Tuning a minibinder against a Bacillota phosphoesterase

The target is a predicted phosphoesterase or phosphohydrolase from Bacillota, possibly one domain of it: MNYYISDLHLFHENSIKFDERPFDSLDEMHETIKKRWNSKITNGDRVFILGDISYRGKNEDLIAYISTLKGQKILVKGNHDDVSDYRYHQLFAEICDYKEIHDSANGKSYNLVLSHYPIFSWKRMGKGFFLLYGHTHDSNEDAYYQSCLMKMVESDCQHVYKTEVRAINVGCMKPWMNYEPRTLTELLSYSQ

The starting design is a 64-residue helical minibinder: SEAARELRWILRKFARKFREVAENADSPDAPRQAQLTMLQFRQYLTAWYLMYLTPEGIARRARR

Folding the sequences together gives this model.
Amino acid sequence: MNYYISDLHLFHENSIKFDERPFDSLDEMHETIKKRWNSKITNGDRVFILGDISYRGKNEDLIAYISTLKGQKILVKGNHDDVSDYRYHQLFAEICDYKEIHDSANGKSYNLVLSHYPIFSWKRMGKGFFLLYGHTHDSNEDAYYQSCLMKMVESDCQHVYKTEVRAINVGCMKPWMNYEPRTLTELLSYSQ
Amino acid sequence: SEAARELRWILRKFARKFREVAENADSPDAPRQAQLTMLQFRQYLTAWYLMYLTPEGIARRARR
Repeated sequence: MNYYISDLHLFHENSIKFDERPFDSLDEMHETIKKRWNSKITNGDRVFILGDISYRGKNEDLIAYISTLKGQKILVKGNHDDVSDYRYHQLFAEICDYKEIHDSANGKSYNLVLSHYPIFSWKRMGKGFFLLYGHTHDSNEDAYYQSCLMKMVESDCQHVYKTEVRAINVGCMKPWMNYEPRTLTELLSYSQ
Repeated sequence: SEAARELRWILRKFARKFREVAENADSPDAPRQAQLTMLQFRQYLTAWYLMYLTPEGIARRARR
């Protein structure tokens, strides 16, 4: 199965305060995420990480931690992901800046655009391609992005809205994520 | 229960956030901040309900 998550900010203590994450320490956060991740994901699953898995980290503790997380991991790079260390590359089946994939939910087929950043427009936005993104966390910027997206849809700027236009923030701190990787089915259900 | 613990956390978080909105009510930004806080609260309660109280959410969690 395919799973999606972003903005883990591993080994970044300030992220707990910034996002109001419900953890008293990095150790608690790391153990909780690992427990939730490994309870639902097997090594036969794929996990798309939409960037900012760490904060400027290439320390051995980060590499060891990521190695304990099950599944084939695909990294869509964010602004804090340093990919210069070859050991870091060995953690991921693929590292890219942008990706388009197929997935399914509730017996229905979907095309997904995967980007770390929220983008103004994406491939076939008005024709059923959904965006999954991160970067903006649970911030006012994310709320403004969603508002702008809605205004563009309401104005019919795309000329062809034959299907639902949707962009879903998969930042681990979003309420529908609750610090665990989510399937497309869960995202479509919980992010309302 | 996990459902009860998660709900208590959501309620504590938003008690703080709404108190902050009220304490800054004189700010010209207060209406926008209130609306944003209300939207976020609804999103948290909606996700909680869907995860813990619907048959589909209960079934997904039971597969663990």

All structures and binding effects here are computed, not measured at the bench. Residues belong to the binder unless labelled as the target's.

Helix 2 supplies much of the interface. Y44 hydrogen-bonds to target D138 and, with A47, rests on target P175. Q43, L50 and M51 cover target W176 and Y190, while L36 meets target N140. On helix 1, W9 lies against target P22, and K13 and K17 form salt bridges with target E20. The terminal R64 pairs with target E180, close to the positive charges of target K40 and R182.

1. In silico, the Y44L and A47R design's affinity falls far below that of the start. No reliable pose emerges, so any explanation is inference. Leucine cannot make the hydrogen bond to target D138, and arginine may not fit where alanine's methyl group meets target P175.

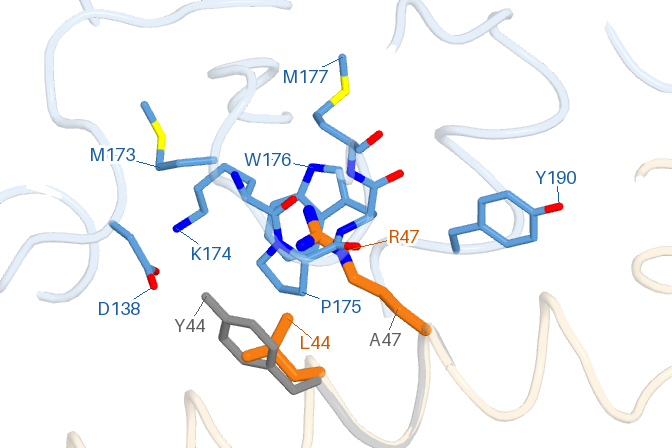
Y44L and A47R laid onto the earlier pose near target D138, P175 and W176, with old side chains gray, new ones orange and target residues blue. The close-ups each come from a single predicted structure, whose polar contacts are dashed; the text goes by what most predictions agree on, which may be fewer bonds.

2. Y44H with M51Q is predicted to impair binding. The design cannot be placed with confidence. Polar glutamine may cover the rings of target W176 and Y190 less well than methionine, but this pair does not separate the two effects.

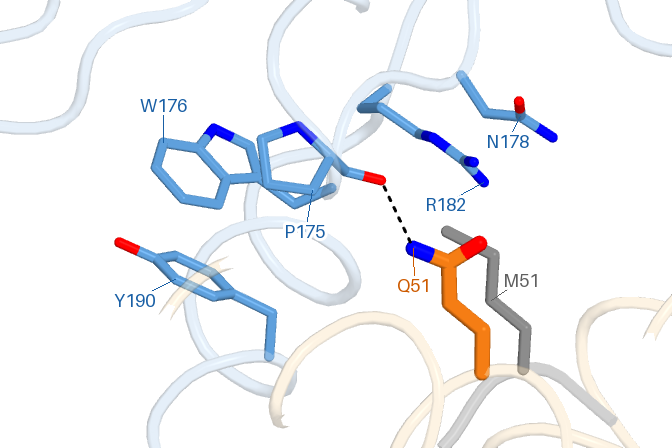
M51Q beside target W176 and Y190.

3. L50K plus R60A sharply weakens predicted affinity. L50 originally rests on target Y190, and R60 on helix 3 only grazes target T185, E186, S189 and Y190. Without a trustworthy new pose, the contacts cannot say which mutation is responsible.

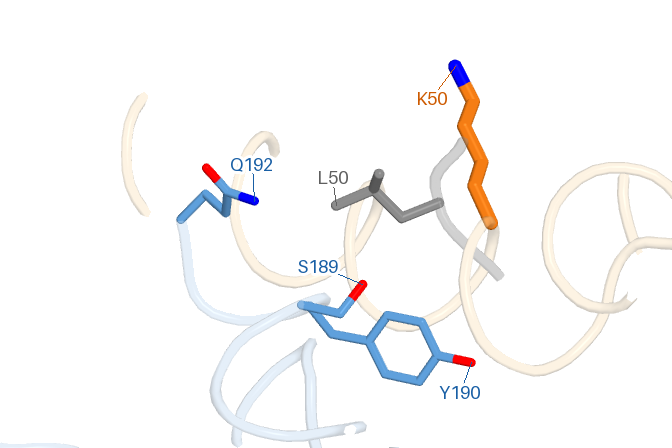
L50K laid onto the earlier pose near target S189, Y190 and Q192.

4. For Q33A and A47E against the best design so far, the modelled advantage lies heavily with the latter. Q33 on helix 2 hardly reaches target N140, whereas A47 sits directly on target P175. The new pose is uncertain, but burying a carboxylate against proline would plausibly be costly.

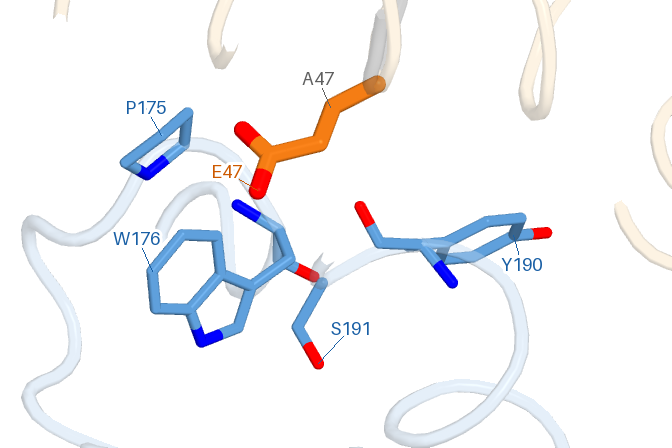
A47E laid onto the earlier pose near target P175, W176 and Y190.

5. W9Y and Y52R together are predicted to be neutral for binding. Y9 keeps the contact with target P22 and adds a hydrogen bond to the backbone of target E20. Position 52 on helix 2 just brushes target N178 either way. Elsewhere, R64 loses both its salt bridge and its like-charge neighbours. These changes may cancel, and neither mutation is kept.

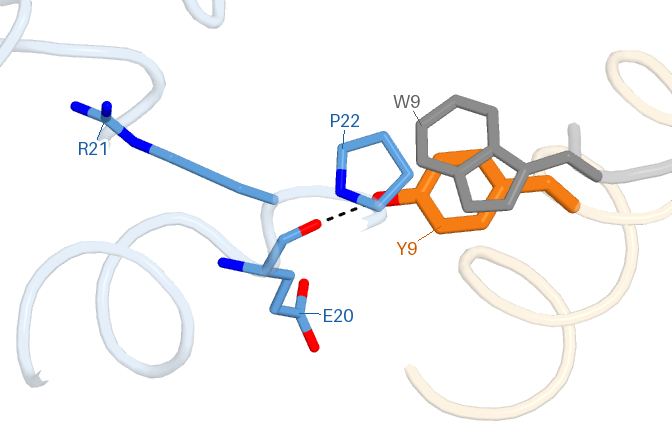
W9Y beside target E20, R21 and P22.

6. Swapping in L36F and A47N is expected to leave a much weaker binder, with no dependable pose. Both side chains grow, one against target N140 and the other against target P175. Asparagine is uncharged, so if position 47 is the problem, size or polarity may be enough to cause it.

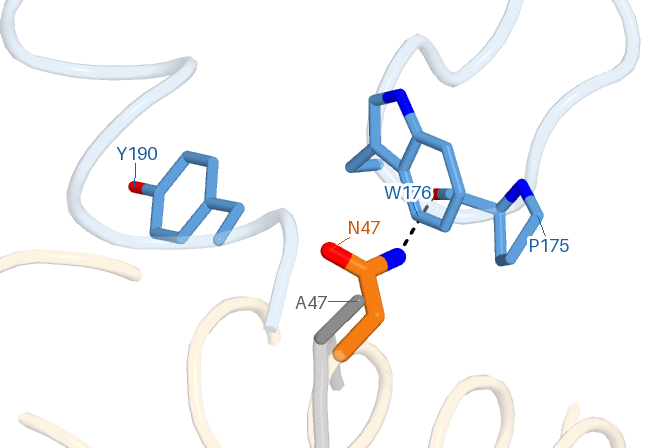
A47N beside target P175, W176 and Y190.

7. With A47K and R60H, computed affinity declines steeply, and the binder has no convincing placement. Every replacement for A47 has now accompanied a large loss, suggesting little room beside target P175. Each comes with a second mutation, though, here at the lightly engaged R60.

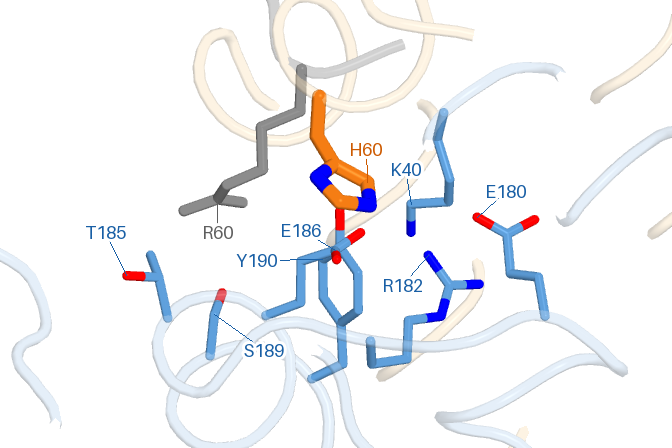
R60H laid onto the earlier pose near target T185, E186, S189 and Y190.

8. Q33N with Y44M is expected to harm binding badly. The pose is again unresolved. Shortening Q33 alters a marginal contact with target N140, while methionine lacks both the ring that meets target P175 and the hydroxyl that bonds to target D138, making it the likelier cause.

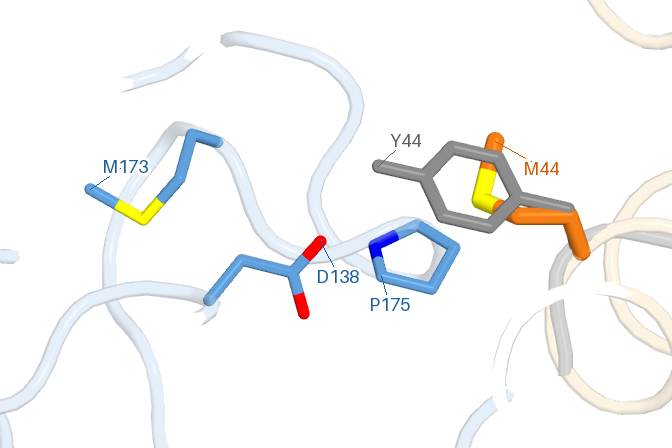
Y44M laid onto the earlier pose near target D138, M173 and P175.

9. E6R plus R32L improves predicted affinity. On helix 2, R32 scarcely meets target Y144, but L32 settles against its ring, and L36 joins it. Q40 gains a hydrogen bond to target N140 and contact with target A143, while W9 leaves target P22. Position 6 on helix 1 stays peripheral, so hydrophobic packing is the more plausible explanation, although untested alone. Both mutations carry forward.

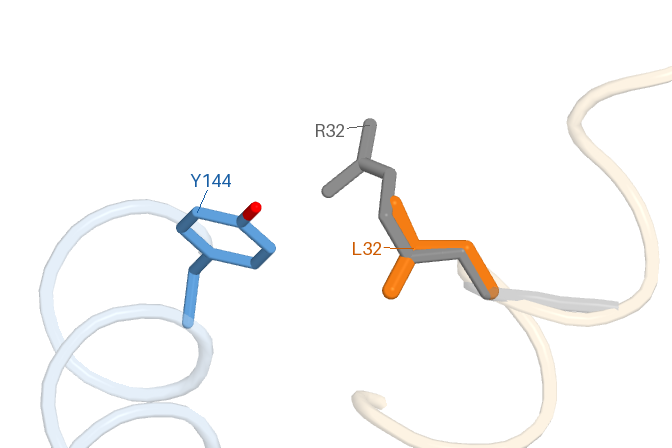
R32L beside target Y144, with the old binder laid onto the new pose.

10. L32E with L36Y versus the best design so far is a predicted tie. E32 gives up the contact with target Y144, while the larger Y36 spans target N140, A143 and Y144, and Q40 bonds to the backbone of target S139. The gains may offset the loss. Both leucines stay.

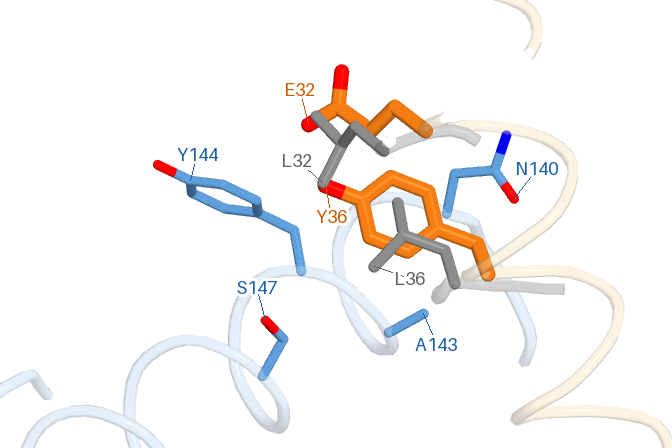
L32E and L36Y near target N140, A143 and Y144.

11. Q35E and R64Y together are predicted to benefit binding. Q35 on helix 2 has no lasting contact, whereas E35 hydrogen-bonds to target S147 and forms a salt bridge with target K151. Y64 trades the salt bridge with target E180 for packing against target S39 and K40. Either could contribute, and both are kept.

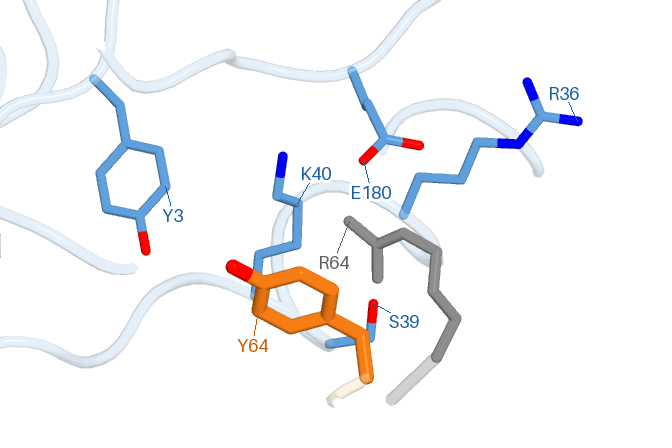
R64Y near target S39, K40 and E180.

12. Introducing R6M and R16F is expected to give a weaker binder, so both arginines stay. Position 6 skims target N178 before and after. R16 on helix 1, however, has a salt bridge with target E20, and phenylalanine finds no replacement contact. Losing that charge pair is the likely cost.

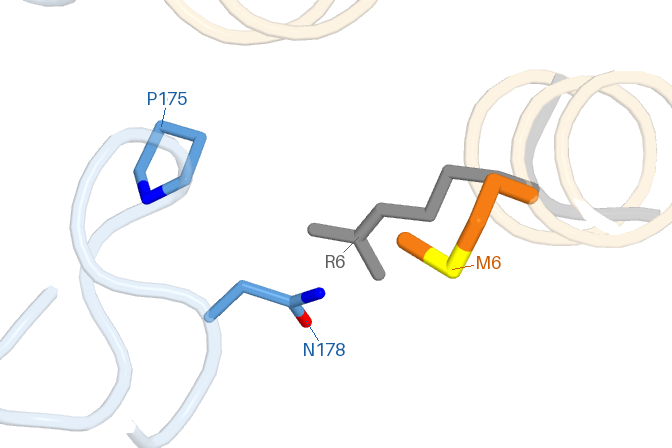
R6M near target P175 and N178.

13. In silico, Y44K with Y64R drops affinity far below the best design so far, leaving no credible pose. Y64 loses its ring beside target S39 and K40, but earlier designs accommodate arginine there. Suspicion therefore falls on K44: although its charge complements target D138, a flexible chain may substitute poorly for a ring against target P175.

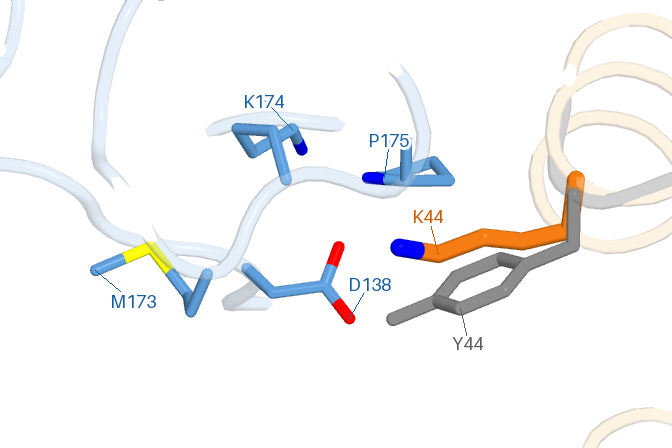
Y44K laid onto the earlier pose near target D138, K174 and P175.

14. Y44H with L50K is predicted to improve binding, and both carry forward. Histidine preserves the hydrogen bond to target D138 and the packing on target P175. K50 still lies along target Y190 and adds a hydrogen bond to target Q192. Q40 also bonds to the backbone of target S139, and R60 to target S189. The losses in designs 2 and 3 may thus reflect M51Q and R60A, though the surrounding sequence has changed too.

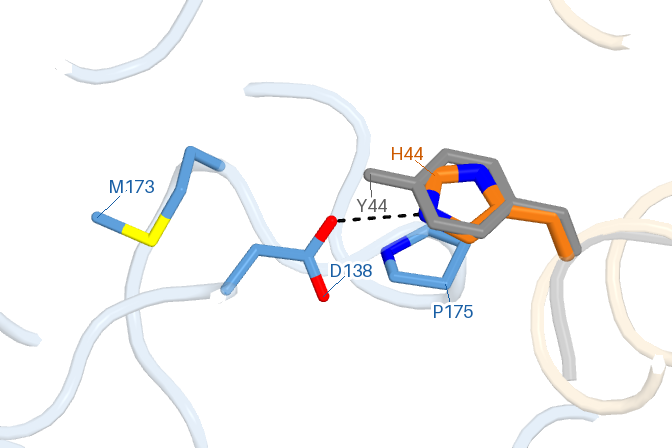
Y44H beside target D138, M173 and P175.

15. D26G plus F41L leaves predicted affinity about where it is. Neither loop position 26 nor position 41 on helix 2 holds a contact before or after, which fits the result. R60 shifts its hydrogen bond from target S189 to target Y190 and leans on target E186. Neither mutation is adopted.

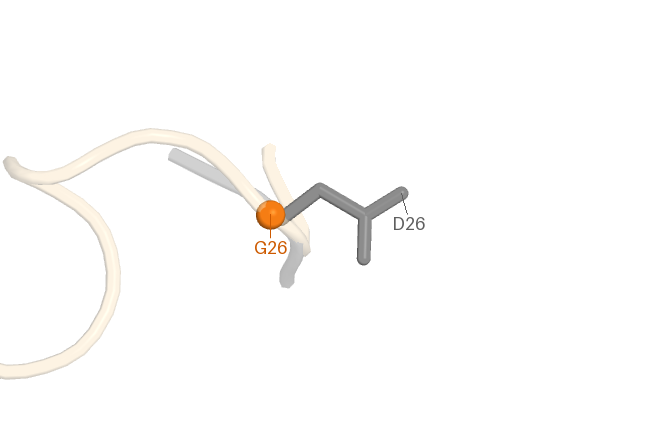
D26G, with no target residue close enough to be drawn.

16. D29S with Y64R comes out level with the best design so far in modelled binding, and is not kept. Loop position 29 stays out of contact. R64 regains the salt bridge with target E180 but sits near target K40 and R182, so attraction and repulsion may balance. This hints that Q35E matters more than R64Y in design 11.

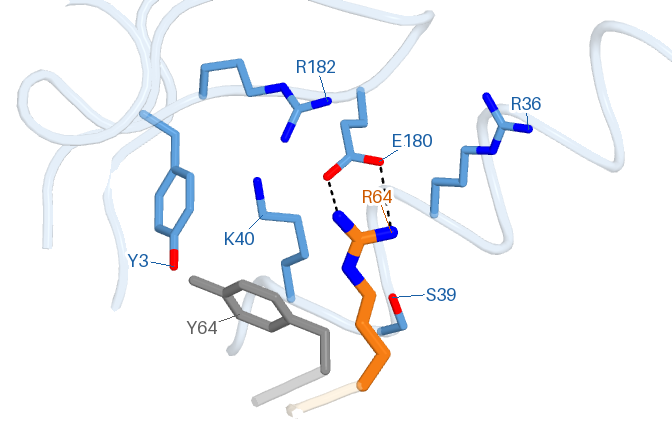
Y64R near target K40, E180 and R182.

The best overall is design 14, which carries E6R, R32L, Q35E, Y44H, L50K and R64Y. It has a confidently modelled interface and is predicted to bind far better than the start.

Its sequence is: SEAARRLRWILRKFARKFREVAENADSPDAPLQAELTMLQFRQHLTAWYKMYLTPEGIARRARY

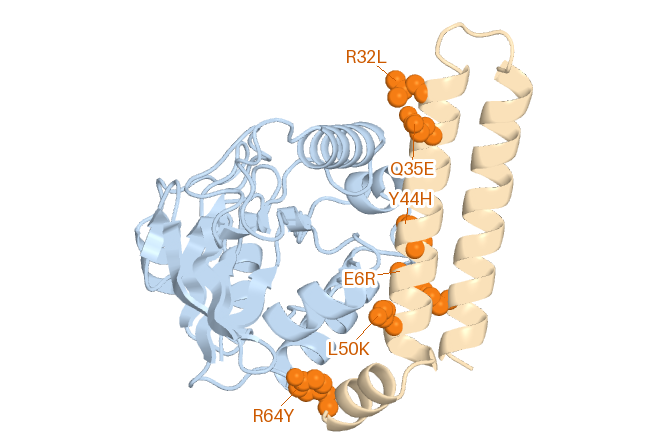
The final complex, with the target pale blue, the binder pale orange and side chains that differ from the start as orange spheres.

The predictions favor an interface built around helix 2. Position 44 suits a hydrogen-bonding ring, histidine or tyrosine, that serves both target D138 and P175. A small A47 fits against target P175 and W176, while Q43 and M51 cover target W176. M51 also meets target Y190, as does K50, whose long chain ends in a polar group that reaches target Q192. Further along, leucines at 32, 36 and 39 cover target A143 and Y144, and the amides of Q33 and Q40 bond to target N140. Glutamate at 35 may help, although its salt bridge is not among the final contacts.

Around the edges, the models favor positive side chains at 13 and 16 facing target E20, with R6 and R60 hydrogen-bonding to target N178 and S189, respectively. Position 64 appears to accept tyrosine or arginine. Since all mutations come in pairs, the cautions are inferences: avoid enlarging A47, removing the ring at 44, making M51 polar, or giving up R16 or R60.